# Minibinder design review: TPM domain-containing protein

The target was a TPM domain-containing protein from Pseudomonadota.

Target sequence: MEMRRFVKHLLTPGWWVRRAFRWPDRQAIRNAVATSELSHRGEIRFAAEGPLPLSNLLSGQTTRARATQLFDMLGVGNTREASGVLIYVQLVDRRVEILADHGIADRIAPTEWERICREMEVAFAQGDWRRGALEAIERTTQLLTVHFPGRPGNPNELEDSPRFF

Starting binder sequence: NNYLIVSVTFKRKTRGKAEIIKLAIRYLIEIFLGGPNIDDDDDDDDDDDEDDEEFDKLFEGYQQFLDLYF

A model of the two together, with the target as the first chain:
Amino acid sequence: MEMRRFVKHLLTPGWWVRRAFRWPDRQAIRNAVATSELSHRGEIRFAAEGPLPLSNLLSGQTTRARATQLFDMLGVGNTREASGVLIYVQLVDRRVEILADHGIADRIAPTEWERICREMEVAFAQGDWRRGALEAIERTTQLLTVHFPGRPGNPNELEDSPRFF
Amino acid sequence: NNYLIVSVTFKRKTRGKAEIIKLAIRYLIEIFLGGPNIDDDDDDDDDDDEDDEEFDKLFEGYQQFLDLYF
């Protein structure tokens, strides 16, 4: 475990995520996810986090391990075709992790997800948190609509709100 | 178990070192003096304070300070 990372999490206030993604931004992201799920059979989950919980930080949990944990906790794997995607932003580590379930991995090349990550990188480098998140959701929607198109009567699922920790 | 993971690291625009230190000191003074009220837990009553931009700049400087030294 790198001591620099530990100290940065410890000294970063827990309210950062709510100022990076203010209430109107969080609503816009929520609406974008809800609208997206009308056009495809997949699931998109957006999560942003400030400093890790102390116990996770003390255990040395990496950004990737946290994203994997959140994928499970948020139920992103609960799709009939293994077509869930988690977009996770760790503000303190300054990292984006996109986790795509195996139904997606079998159909959509990693280079598509790498492109989405690079676009988020450009936006976040400029402090454009809202725009980076919304563009990532839009591009993910385009990919899922092509590979997992919706069916007539596809139900709208609203219980999967984005999370800001 | 079998998911594809893709990741990237992002960085904010840099500032000069002297400016970063100045902003970080101002941030710490602001927090120590009781600072702006920052609601940390109420998402139903999110009232945006008008003209928060100066505090956000101080905090950004503090973050860059942490990056420089940690």

Every structure and binding outcome here was predicted by computation, and none was measured.

## 1. Position 43

Changing D to E at position 43 of the binder was predicted to be neutral. The loop aspartate's backbone had hydrogen-bonded to target W23, while glutamate made no lasting contact, suggesting that the bond mattered little. The starting design remained the parent.

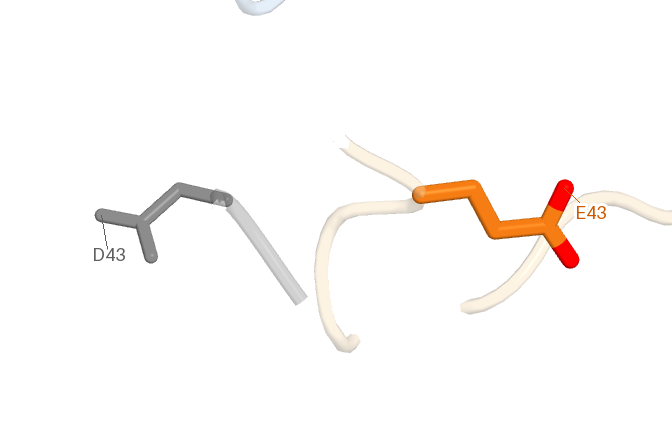
D to E at position 43, with the old binder overlaid on the new pose, the old side chain gray and the new orange; target residues, blue elsewhere, were too distant to draw. In every panel, a dashed line is a polar contact in that particular model; the description keeps to bonds found in a majority of the models.

## 2. Positions 6 and 59

With V to S at position 6 and F to Y at position 59, predicted affinity fell. Serine preserved the strand's backbone pairing with target I98 but lost packing against C117 and traded packing against E114 for a hydrogen bond. Binder Y59 kept phenylalanine's partners. Lost nonpolar contact at position 6 was a plausible cause, though neither mutation was tested alone.

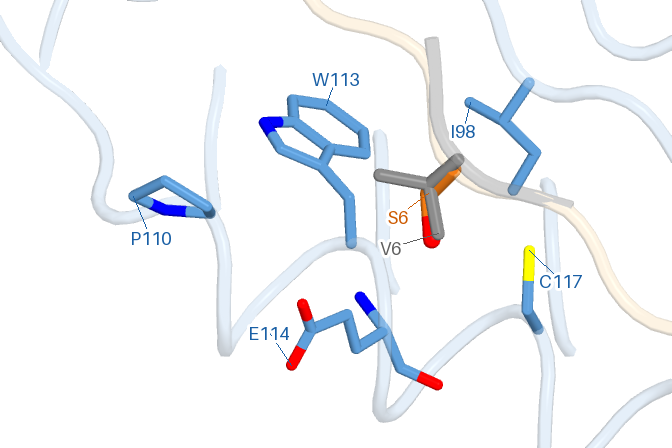
V to S at position 6, beside target I98, W113, E114 and C117.

## 3. Position 4

The candidate with L to R at position 4 was predicted to bind worse. This strand residue still paired with target A100 and touched P110, but no longer met W113. A charged side chain probably suited this nonpolar patch poorly.

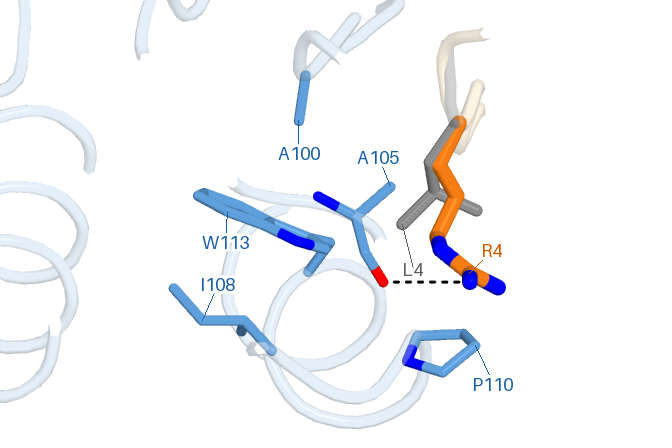
L to R at position 4, with target A100, P110 and W113.

## 4. Position 10

Mutating F to W at position 10 was predicted to be beneficial, and this candidate became the parent. Tryptophan kept the strand's backbone bond to target R94 and all of phenylalanine's neighbors, including V89, V96, F124 and W129. It also reached target L91 and A125, so the larger ring probably filled this largely hydrophobic pocket more completely.

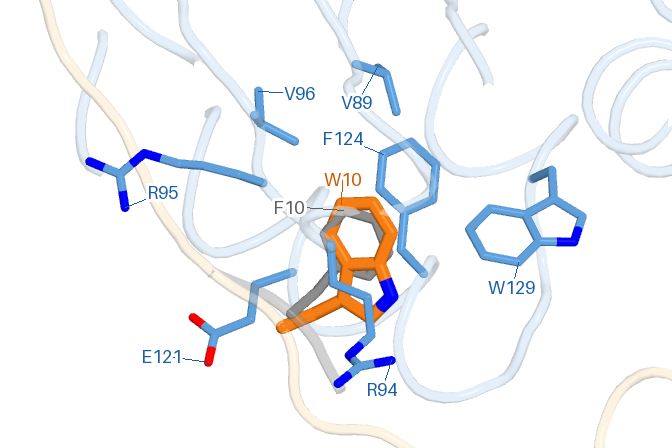
F to W at position 10, among target V89, R94, V96, F124 and W129.

## 5. Position 5

I to Y at position 5 was predicted to be tolerated but was not retained. Both strand side chains lay against target R64 and L99. Nearby, binder Y3 lost contact with target T68 and L99, and binder S7 lost its bond to target R64, without evident cost.

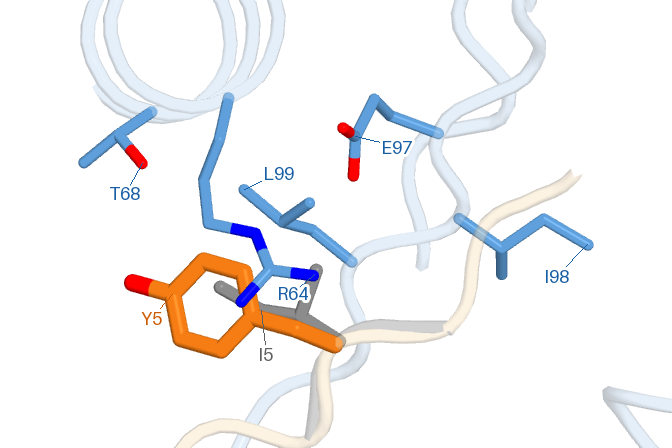
I to Y at position 5, near target R64, T68 and L99.

## 6. Positions 38 and 59

Together, I to V at position 38 and F to I at position 59 were predicted to be deleterious. Both residues kept target W15 and gained R19, but position 59, in the second helix, lost target P13. An aromatic ring may have fitted better among target P13, W15 and W16, although the loop mutation could also have contributed.

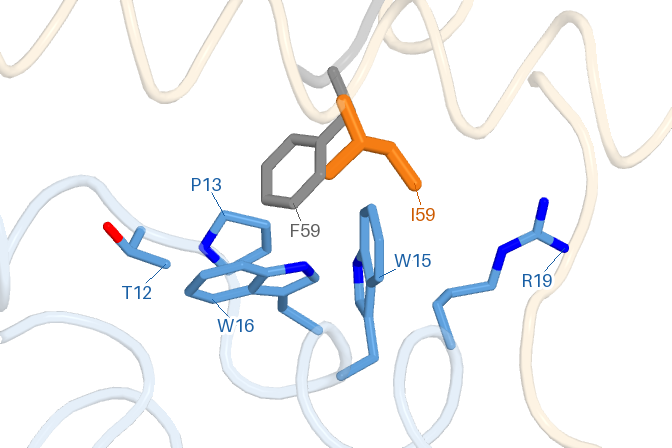
F to I at position 59, with target P13, W15, W16 and R19.

## 7. Position 13

K to H at position 13 left predicted affinity about level, and the parent stood. The loop lysine had only grazed target A125 and Q126, and histidine merely brushed A125.

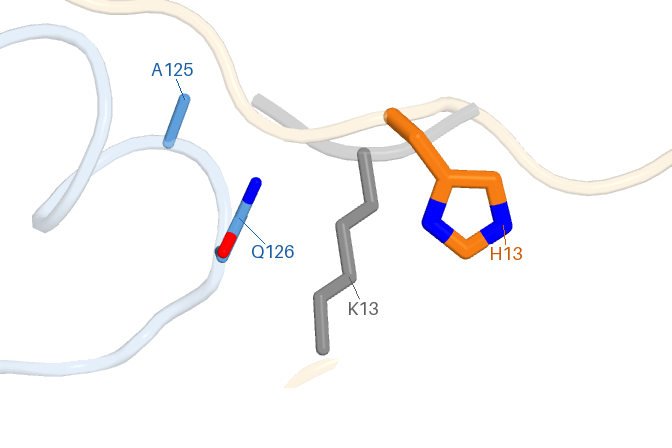
K to H at position 13, near target A125 and Q126.

## 8. Positions 55 and 69

The candidate combining F to Y at position 55 with Y to K at position 69 was predicted to bind worse. In the second helix, Y55 kept target W15 and R19, while K69 newly reached target R4. However, binder F70 lost target R4 and V7, and binder Y27 lost target W15. These indirect losses may have mattered, but neither mutation could be singled out.

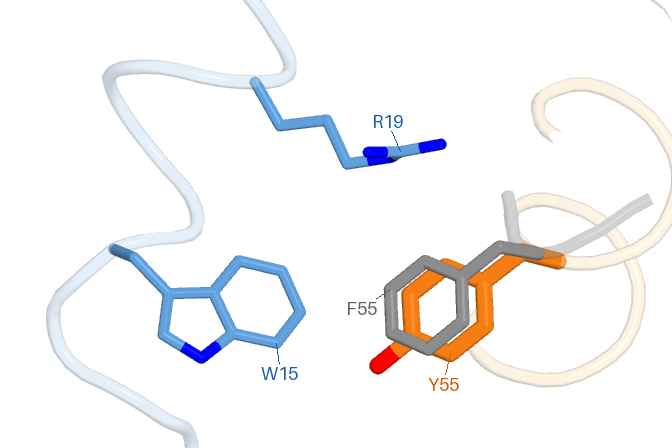
F to Y at position 55, beside target W15 and R19.

## 9. Positions 4 and 59

After L to M at position 4 and F to D at position 59, predicted affinity fell sharply. Methionine reproduced leucine's contacts. Aspartate gained a salt bridge to target R19 but gave up P13 and W15. Placing a charge on this aromatic surface was the likelier cause, though it was not isolated.

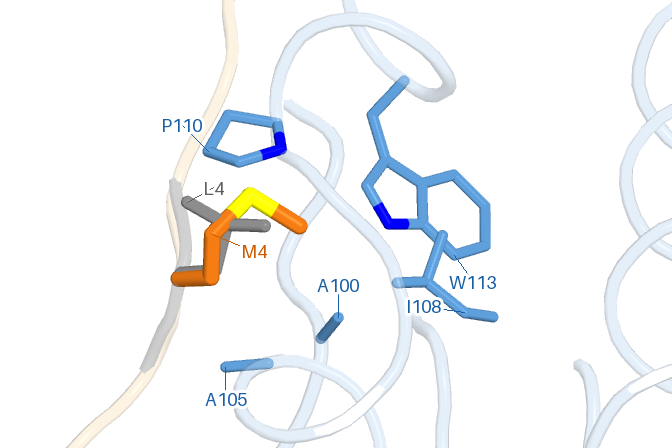
L to M at position 4, with target A100, P110 and W113.

## 10. Position 57

K to R at position 57 was predicted to be neutral and was not kept. Neither side chain at this helical position engaged the target consistently.

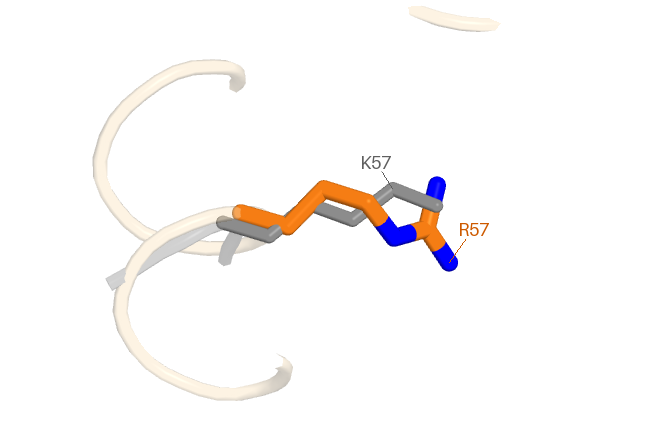
K to R at position 57, with no target residue near enough to draw.

## 11. Position 6

V to I at position 6 was predicted to be tolerated, leaving the parent in place. Isoleucine maintained the backbone bond to target I98 and the packing against W113, E114 and C117. Unlike serine, it preserved the branched, nonpolar character that this site appeared to prefer.

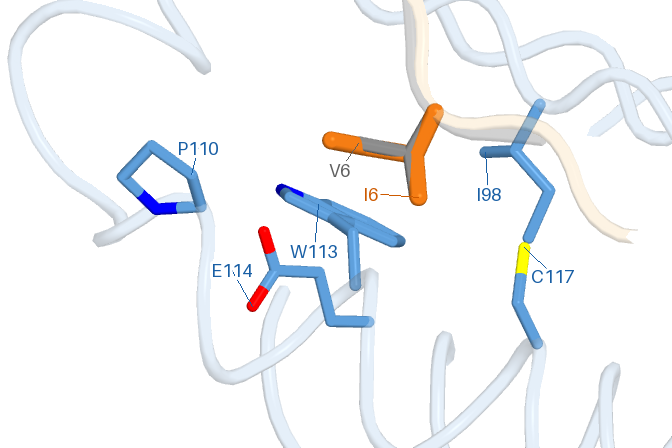
V to I at position 6, beside target I98, W113, E114 and C117.

## 12. Position 13

With K to R at position 13, the candidate was predicted to bind about as well as the parent, which was retained. Like histidine, arginine only skimmed target A125, consistent with a peripheral position.

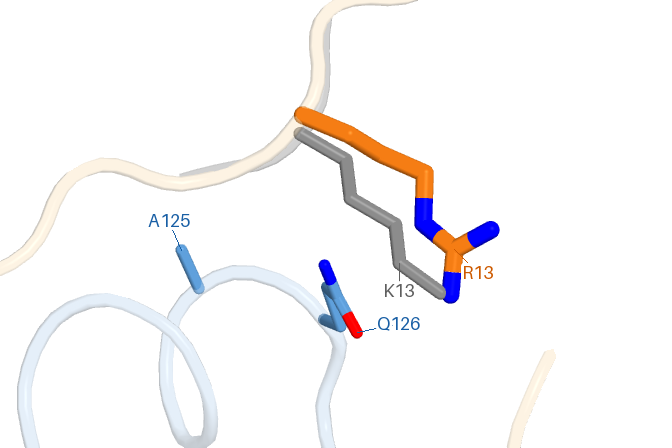
K to R at position 13, near target A125 and Q126.

## 13. Position 3

Y to K at position 3 was predicted to be neutral and was not adopted. Lysine kept target F71 but lost tyrosine's contacts with T68 and L99 and its hydrogen bond to D72. These interactions, just ahead of the binder's strand, seemed dispensable.

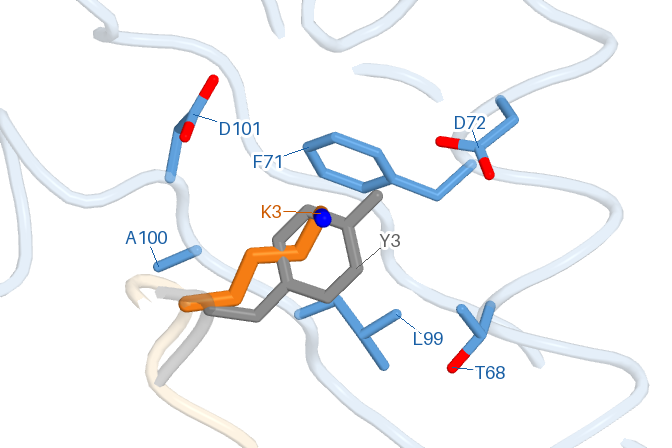
Y to K at position 3, with target T68, F71, D72 and L99.

## 14. Positions 7 and 55

S to V at position 7 with F to Y at position 55 was predicted to be severely damaging. Serine had hydrogen-bonded to target R64 and R95, whereas valine, lacking a hydroxyl, simply rested against R95 and E97. This charged patch may have needed a polar partner. Binder Y55 kept its contacts but had also appeared in candidate 8, so it could have shared the blame.

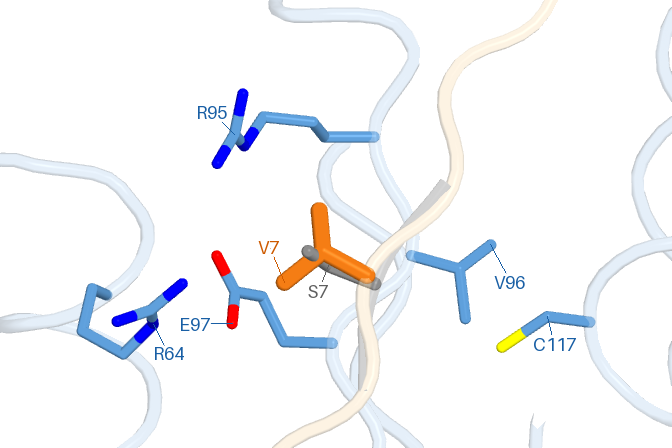
S to V at position 7, among target R64, R95 and E97.

## 15. Positions 36 and 38

With P to Y at position 36 and I to P at position 38, predicted affinity rose, and both mutations were carried forward. Binder P36 had scarcely reached target R19, but tyrosine lay against it and formed a hydrogen bond. Binder P38 kept target W15 and bonded to R19 through its backbone.

Further along the loop, binder D39 gained contact with target W15 and a salt bridge to R18, and binder D41 bonded to the backbone of target W23. Relocating the proline may have shaped the loop to fit this surface, although the mutations' contributions were not separated.

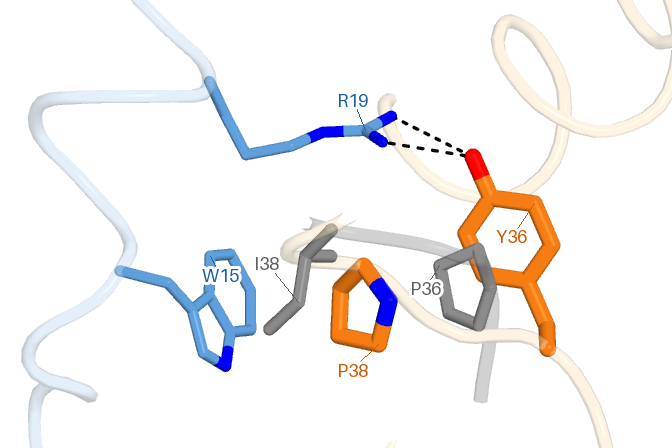
P to Y at position 36 and I to P at position 38, with target W15 and R19.

## 16. Positions 13 and 39

K to P at position 13 and D to E at position 39 were jointly predicted to be neutral, so the parent stayed. Position 13 remained marginal to target A125, and glutamate preserved aspartate's contact with target W15 and salt bridge to R18.

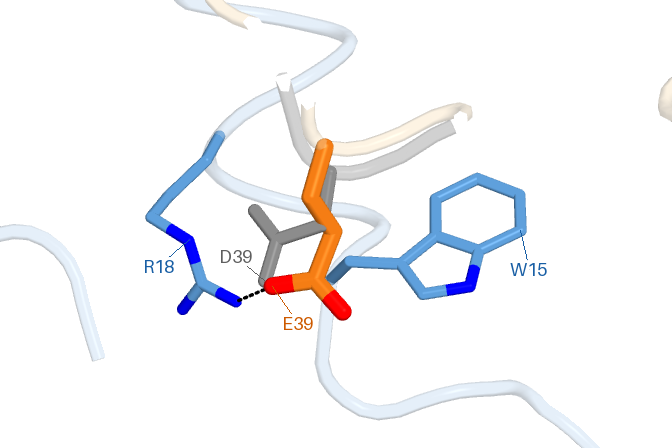
D to E at position 39, beside target W15 and R18.

## 17. Position 43

Repeated on the current parent, D to E at position 43 again left predicted affinity about level and was not kept. Aspartate had made only glancing contact with target W23, and glutamate found no stable partner.

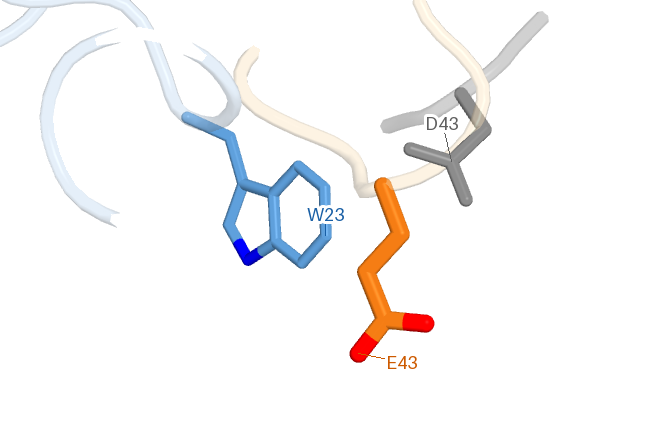
D to E at position 43, near target W23.

## 18. Positions 3 and 51

Y to P at position 3 with D to E at position 51 was predicted to be tolerated but did not replace the parent. Proline kept target F71 and L99 while losing T68 and D72, and helical position 51 stayed uninvolved. Binder L4 also lost target W113, suggesting that this loss alone did not explain candidate 3.

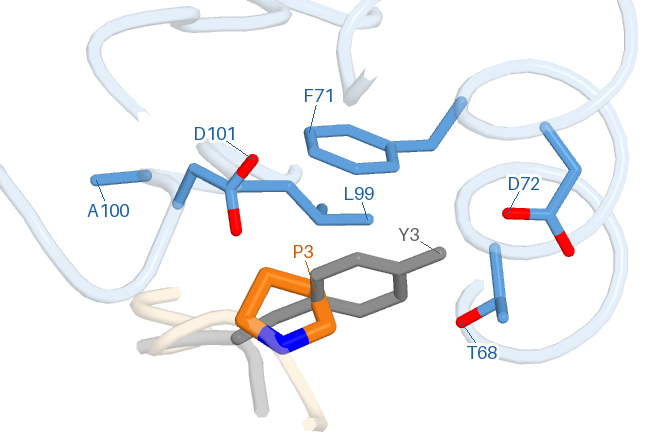
Y to P at position 3, with target T68, F71, D72 and L99.

## 19. Positions 3 and 37

Pairing Y to P at position 3 with N to D at position 37 was predicted to be neutral, and neither was retained. Proline behaved as before, and loop position 37 had no persistent target contact with either side chain.

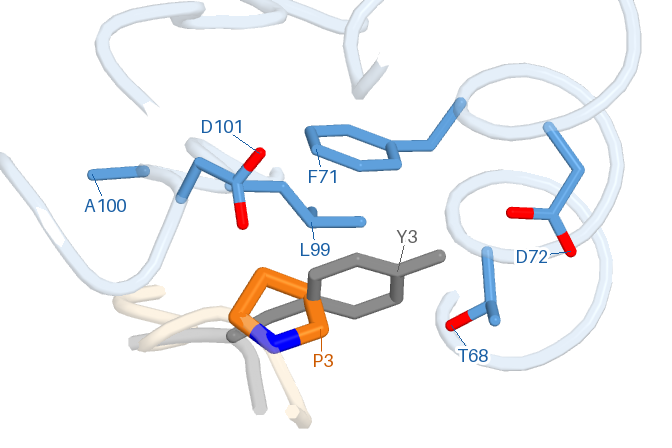
Y to P at position 3, near target T68, F71, D72 and L99.

## Final design

Candidate 15 was the best overall and was predicted to bind far better than the start. It carried F to W at position 10, P to Y at position 36 and I to P at position 38.

Final binder sequence: NNYLIVSVTWKRKTRGKAEIIKLAIRYLIEIFLGGYNPDDDDDDDDDDDEDDEEFDKLFEGYQQFLDLYF

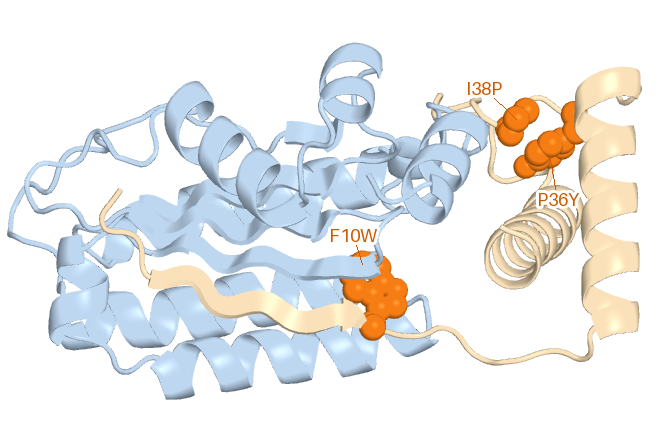
The final complex, with the target pale blue, the binder pale orange and side chains that differ from the start as orange spheres.

## What the predictions favored

The predictions favored a binder strand whose positions 4, 6, 8 and 10 paired with the backbone of target A100, I98, V96 and R94. Those positions suited nonpolar side chains: leucine at 4, valine or isoleucine at 6, the unvaried valine at 8, and tryptophan at 10, the only gain traced to a single mutation. Between them, a small polar residue at 7 appeared to suit target R95 and E97.

Around target W15, W16, R18 and R19, the favored binder offered phenylalanines at 55 and 59, Y36 together with P38, and acidic residues at 39, 52 and 56 for salt bridges. Binder positions 3, 5, 13, 37, 43, 51 and 57 tolerated the substitutions tried.

The predictions argued directly against arginine at binder position 4. Less certainly, because the evidence came from paired mutations, they disfavored serine at 6, valine at 7, tyrosine at 55, lysine at 69 and each replacement tried for F59.